# Shaping a minibinder against a Burkholderiaceae DNA repair ATPase

The target is an ATPase involved in DNA repair, from the Burkholderiaceae, and the sequence used here may represent a single domain of it. The binding site spans helices and adjoining loops, where aromatic and aliphatic side chains lie among charged and polar ones.

Target sequence: MKRGHDNAGGAEPRQRRPAQLAERELQYLELILSNFDERDAENSRLPTSYWDMRVAQLDAEYELIPAQCQRVALLQRKLALLEAALEQAASFAMVSDTLHEDDIKHAAA

The binder is a helical miniprotein of 91 residues.

Starting design: SMEEIAARFAERDKKIFGLSLEELKKEYDKFVKEAEGLDGKERKLFEELKADVEEAKASGDDEEELRALFLLFELVNFALYLIAKKKAEQQ

At the start, binder helix 3 lies against target R24, Y28 and L31, while helix 1 meets the target loop bearing N43 and R45. Helix 4 runs across the site, from target R17 and E61 at one end to D37 and D40 at the other.

All structures and outcomes described here are computed, and none has been confirmed by experiment. Each trial mutates the running best and is compared with it. Mutations are carried forward only when the variant is a better predicted binder.

## The aromatic contact on helix 4

Trial 1 makes the mutation F78Y in helix 4, where the phenylalanine rests against target I32 and F36. Predicted binding is weaker. The variant cannot be placed reliably on the target, so the reason must be inferred from the starting structure. Tyrosine keeps the ring but adds a hydroxyl, which is costly to bury among nonpolar side chains unless it finds a hydrogen-bond partner.

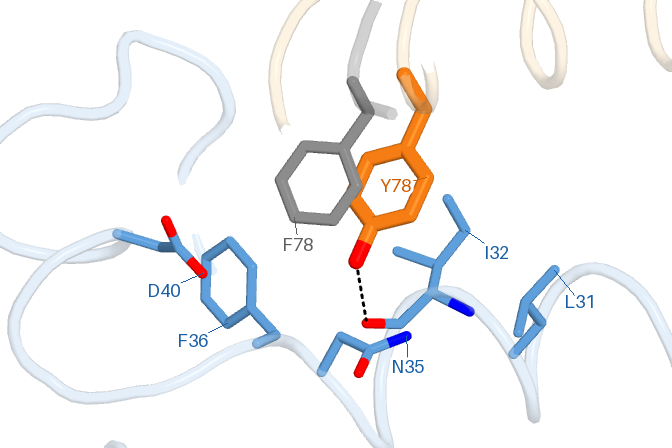
F78Y near target I32, N35 and F36, with the old side chain in gray, the new one in orange and target residues in blue. In every panel, a dashed line is a polar contact in that particular model; the discussion ignores those that don't recur across predictions.

Trial 2 replaces the same phenylalanine, next to target I32 and F36, through F78P. This variant is also a poorer predicted binder, and its position on the target is uncertain. Proline removes the aromatic surface and lacks the backbone NH that a helix uses for hydrogen bonding, so both packing and helix geometry may suffer.

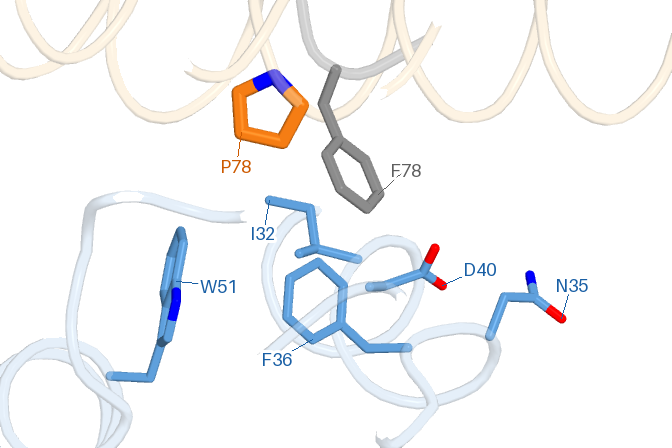
F78P with target I32, F36 and W51 among the surrounding residues.

## Helix 3 and the margins of the site

Trial 3 tests D52E in helix 3. The aspartate lies against target R24 and forms a salt bridge with it. Computed binding goes down sharply, and no dependable model of the complex emerges. Glutamate retains the charge and could in principle make the same bridge, so the contacts do not explain a loss this large.

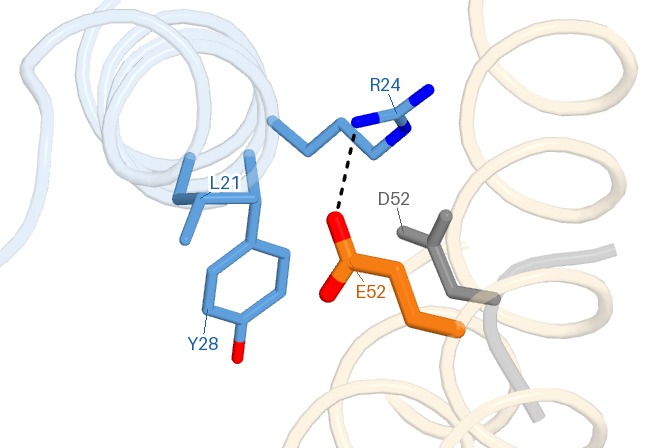
D52E beside target L21, R24 and Y28.

Trial 4 moves one turn back along the helix with L49Y, replacing a leucine that only grazes target Y28. The mutation is predicted to be very damaging. No bound arrangement can be trusted, but a plausible reading is that the space between the helices does not accommodate a long, rigid phenol. A light contact need not mean there is room to grow.

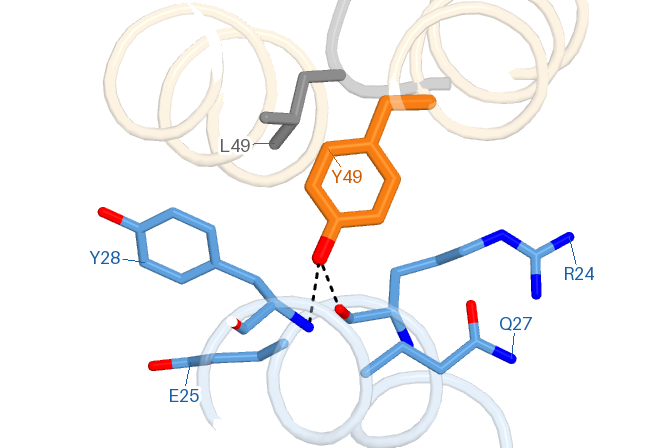
L49Y opposite target R24, E25, Q27 and Y28.

In trial 5, Y81N changes a helix 4 tyrosine that makes only faint contact with target D40 and N43. Predicted binding is much weaker, and the binder's placement is unresolved. Asparagine is still polar but considerably shorter, which suggests that the ring's reach or bulk matters at this edge.

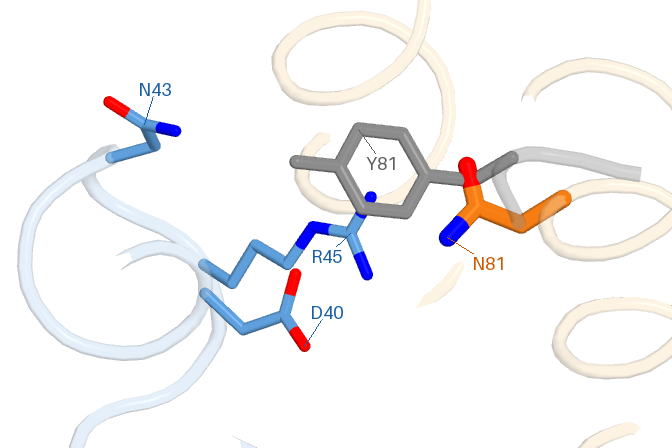
Y81N near target D40, N43 and R45.

Trial 6 reverses a charge with E64K, near the start of helix 4, where the glutamate forms a salt bridge with target R17. The result is a far poorer predicted binder with no well-defined complex. The likely cause is electrostatic, since lysine would turn an attraction to the arginine into a repulsion.

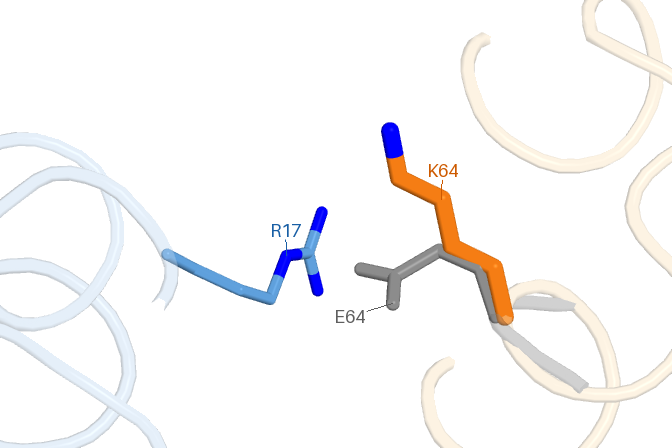
E64K and target R17, with the variant superimposed on the earlier design's pose.

Trial 7 combines R67Y and Y81K in helix 4. Binder R67 forms a salt bridge with target E61 and a hydrogen bond with Y62, although it also sits near the positive R17. Binder Y81 brushes target D40 and N43. Together the mutations are predicted to diminish binding greatly, leaving no reliable structure to inspect. Loss of the bridge to E61 may contribute, as may loss of the ring at binder position 81, but the effects cannot be separated.

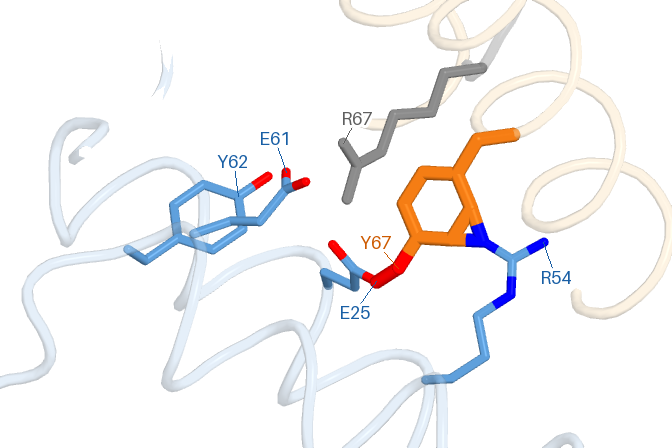
R67Y among target E25, R54, E61 and Y62.

Trial 8 introduces K41M in helix 3, at a lysine that just reaches target L31. Computed binding goes down steeply, and the variant has no settled placement. Methionine would seem a reasonable neighbor for leucine, and the starting contacts offer no explanation for the result.

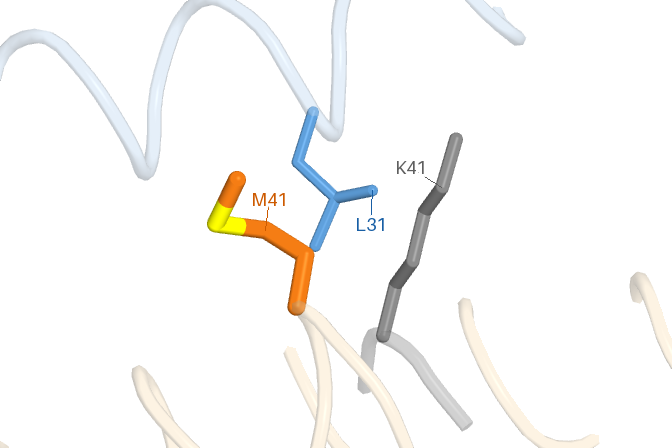
K41M next to target L31.

Trial 9 pairs A6H with K41W. Binder A6, in helix 1, sits against target N43, while K41 has its slight contact with target L31. Predicted binding is far weaker, with no trustworthy view of the new contacts. Both replacements add bulk and might crowd the interface, though neither can be blamed individually.

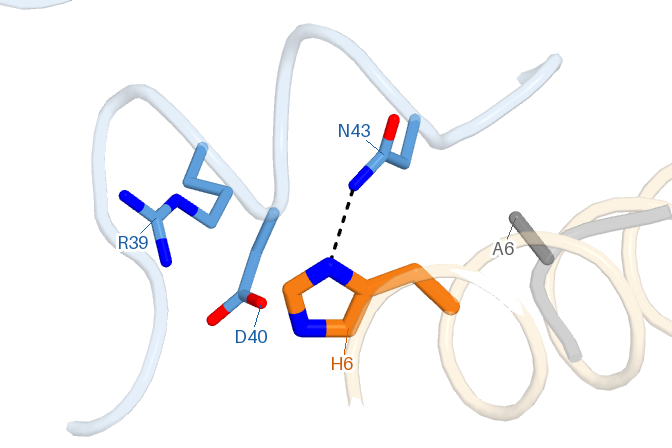
A6H near target R39, D40 and N43.

## Around target Y28 and Y50

Trial 10 makes L45F in helix 3, where the leucine lies against target Y28 and L31. The mutation is predicted to boost binding. The phenylalanine contacts target R24, Q27 and Y28, spanning a turn of the target helix. Its broad face probably covers the tyrosine and the hydrocarbon portions of the polar side chains better than leucine does. L45F is carried forward in the new running best.

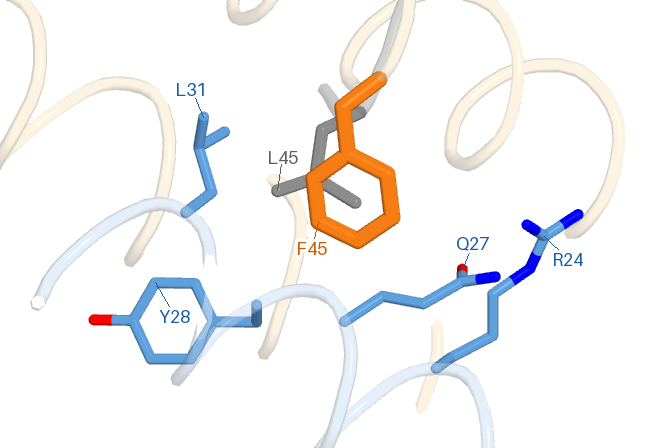
L45F facing target R24, Q27, Y28 and L31.

Trial 11 tests D13Q in helix 1, where the aspartate is in marginal contact with target L46. Computed binding goes down. Yet the glutamine lies against target L46 and Y50 and hydrogen-bonds to Y50, while binder F17 gains contact with target M53 and binder F70 with target R54. These gains do not explain the outcome, and they show that a fuller-looking interface need not be predicted to bind better.

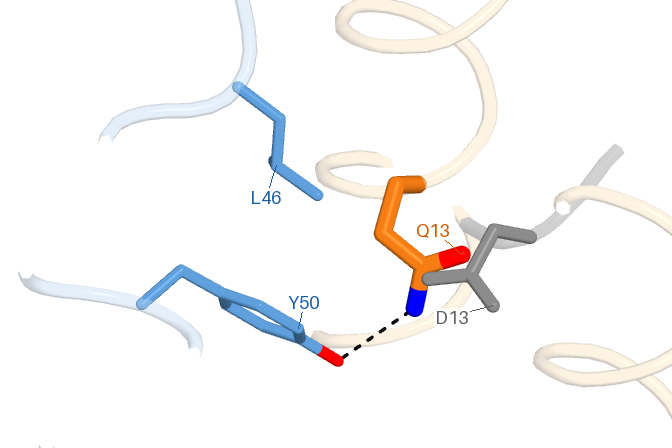
D13Q beside target L46 and Y50.

Trial 12 applies F45S to the ring that covers target R24, Q27 and Y28. The variant is a much poorer predicted binder. It adopts a different pose, in which the serine touches target S44 and hydrogen-bonds to the backbone of N43 and S44. A large nonpolar side chain at binder position 45 apparently helps hold helix 3 in place, a job that a small polar one cannot do.

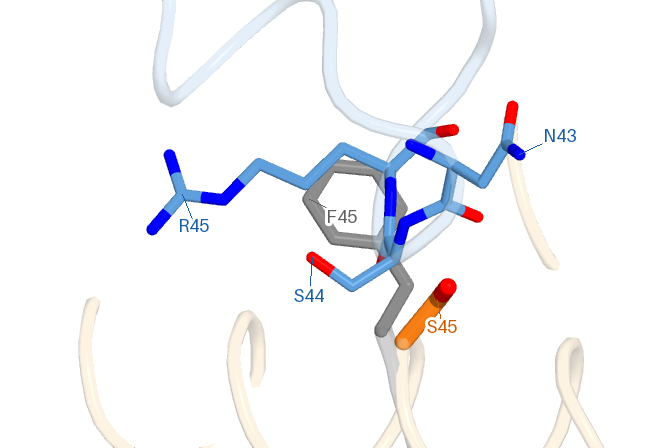
F45S with target N43, S44 and R45, the old binder superimposed on the new pose.

Trial 13 combines R67I and E74D in helix 4. In the running best, binder R67 lies near the like charge of target R17, and E74 rests on target Y28 while forming a salt bridge with R54. The pair is predicted to be highly damaging, and the bound geometry is uncertain. Aspartate may be too short to reach R54 well, and isoleucine removes a positive charge from the neighborhood of target E61. Either change, or both, could be responsible.

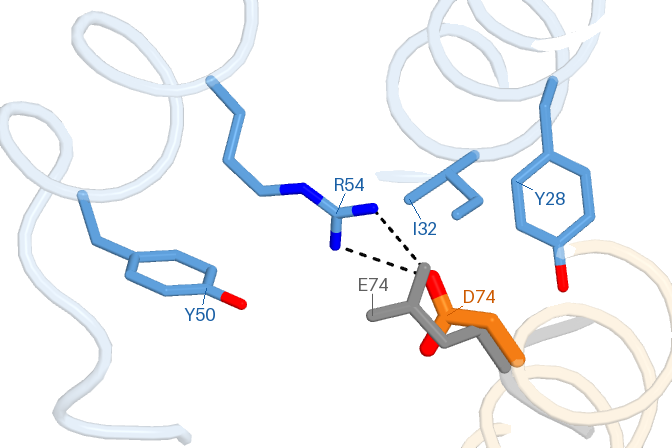
E74D among target Y28, I32, Y50 and R54.

## Along the faces of helices 3 and 4

Trial 14 introduces E42W in helix 3, replacing a glutamate that only skims target L31 and N35. Predicted binding is stronger. The tryptophan settles against both residues, and its large indole probably shields the nonpolar surface of L31 in a way that a carboxylate cannot. The running best now carries E42W and L45F.

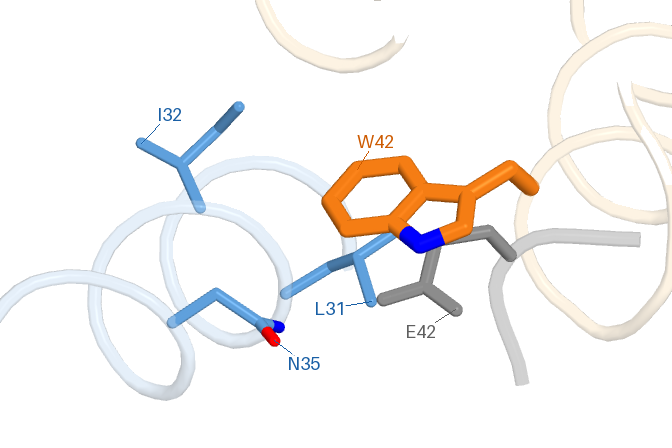
E42W beside target L31, I32 and N35.

Trial 15 makes W42Y together with L71E. The tryptophan covers target L31 and N35, and the leucine, in helix 4, contacts target Y28. The combination is predicted to diminish binding. Binder Y42 still touches L31 and now hydrogen-bonds to N35. Binder E71 stays against Y28 and bridges to target R54, but it also approaches the negative target E25.

Elsewhere, binder L49 moves from target R24 to Y28, binder E89 gains a salt bridge with target R39, and binder F78 loses contact with target F36. Charge repulsion and reduced nonpolar packing may outweigh the new polar contacts, although the share of each mutation is unknown.

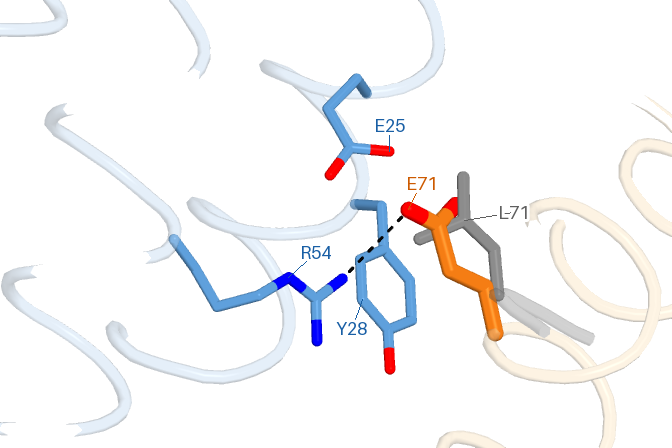
L71E near target E25, Y28 and R54.

Trial 16 tests E48W in helix 3, where the glutamate lies along target R24 and pairs with its charge. Computed binding goes down markedly. The tryptophan still touches R24 but cannot form the salt bridge. Binder F45 also loses its contact with R24, and W42 exchanges target N35 for I32. The indole seems both to sacrifice a useful charge pair and to disturb neighboring packing.

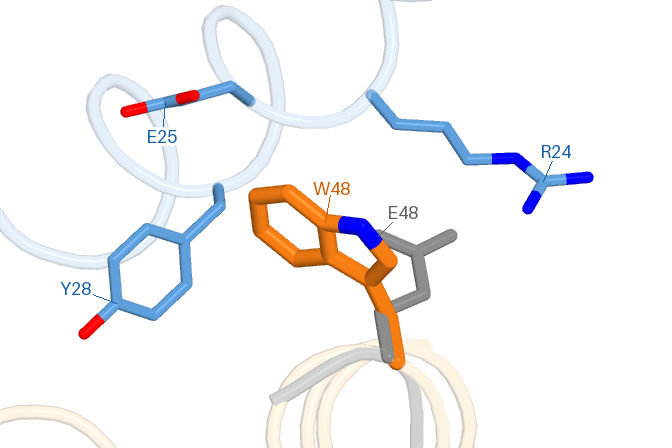
E48W with target R24, E25 and Y28, the old binder superimposed on the new pose.

## The charged partners E61, R54 and R24 on the target

Trial 17 pairs R67L with E74N. Binder R67 currently bridges to target E61 while lying near R17. Binder E74 rests on target Y28, hydrogen-bonds to Y28 and Y50, and bridges to R54. This is a far poorer predicted binder, for which no reliable complex is obtained. Neither new side chain can form a salt bridge, a plausible cause of the loss, but again the two positions are not tested separately.

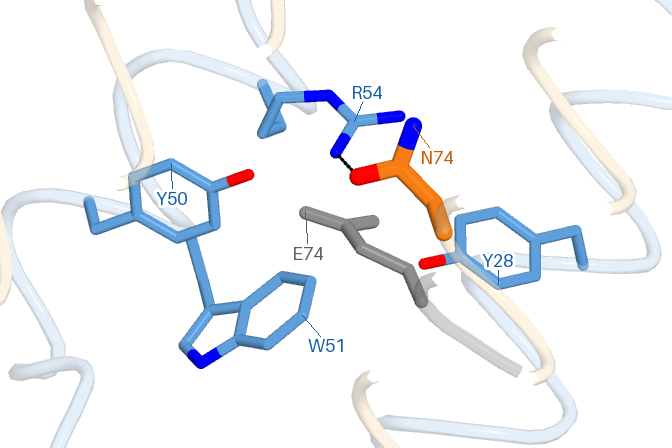
E74N surrounded by target Y28, Y50, W51 and R54.

Trial 18 combines D13Q and R67K. In the running best, binder D13 contacts target R45, and R67 pairs with target E61 close to R17. Computed binding goes up. The lysine keeps the bridge to E61 and remains near R17, while the glutamine only grazes target Y50. The pose shifts, bringing binder A6 and F9 against target L46 and binder A7 against target R45.

The gain may therefore come from a closer fit of helix 1 to the target loop. D13Q alone weakens predicted binding in trial 11, but that variant lacks E42W, so the comparison does not isolate R67K. Both mutations join the running best.

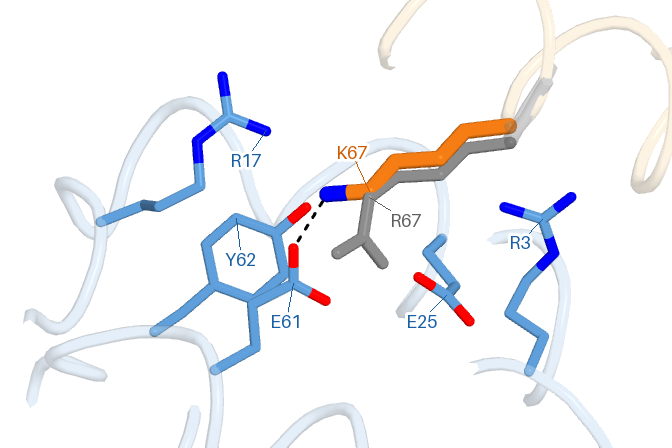
R67K with target R17, E61 and Y62 among the nearby residues.

Trial 19 makes F45L and D52E in helix 3. The phenylalanine now spans target R24, Q27, Y28 and L31, and the aspartate bridges to R24. Predicted binding is weaker. The leucine retains only Y28, whereas the glutamate lies against R24 and preserves the salt bridge. Binder F78 also loses contact with target N35. The smaller footprint at binder position 45 is a likely cause, consistent with trial 10, although trial 3 suggests that D52E may contribute too.

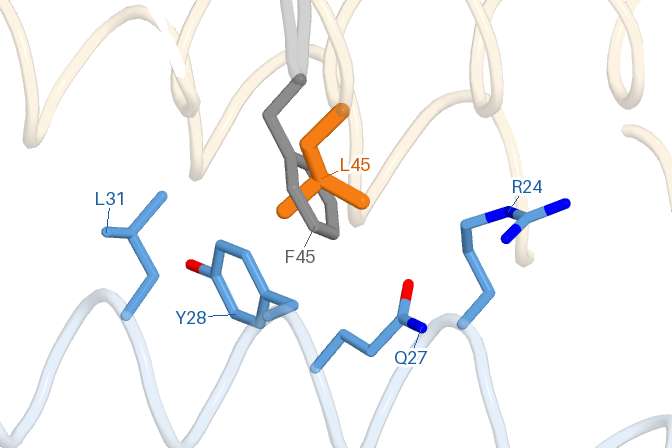
F45L opposite target R24, Q27, Y28 and L31.

## The interface as a whole

The best design overall comes from trial 18 and carries D13Q, E42W, L45F and R67K. It is a far better predicted binder than the starting design, and its interface is modelled with confidence.

Final design: SMEEIAARFAERQKKIFGLSLEELKKEYDKFVKEAEGLDGKWRKFFEELKADVEEAKASGDDEEELKALFLLFELVNFALYLIAKKKAEQQ

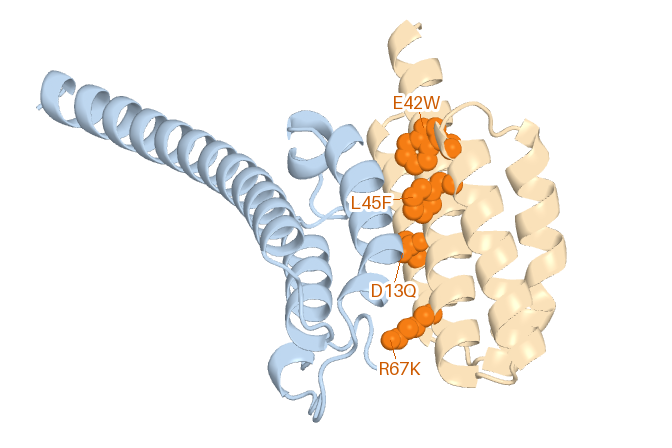
The whole final complex, with the target in pale blue, the binder in pale orange and side chains that differ from the start as orange spheres.

The predictions favor a binder that covers the target helix from R24 to N35 with large nonpolar side chains. On helix 3, these are tryptophan at position 42 and phenylalanine at 45, supported by L49. On helix 4, L71 and L75 meet target Y28, F78 covers target I32, N35 and F36, and L82 adjoins N35. Helix 1 rests on target R45 and L46 through A6, A7, F9 and A10.

Around this core, the predictions favor complementary charges. Binder E48 and D52 pair with target R24, E64 with target R17, K67 with target E61, K85 with target D37 and D40, and E89 with target R39. Binder E74 links target Y28, Y50 and R54. Lysine at 67 and glutamine at 13 are supported only as a pair. Binder K41 and Y81 are also worth retaining, despite their slight initial contacts.

The changes to avoid, according to the predictions, are a hydroxyl or proline at binder position 78, a smaller side chain at 45, aromatic bulk at 48 or 49, a longer acid at 52, and charge reversal at 64. Every variant that removes the positive charge at 67 also fares badly, though always alongside another mutation. The modelled preference is for aromatic rings at 42, 45 and 78, with the surrounding salt bridges left intact.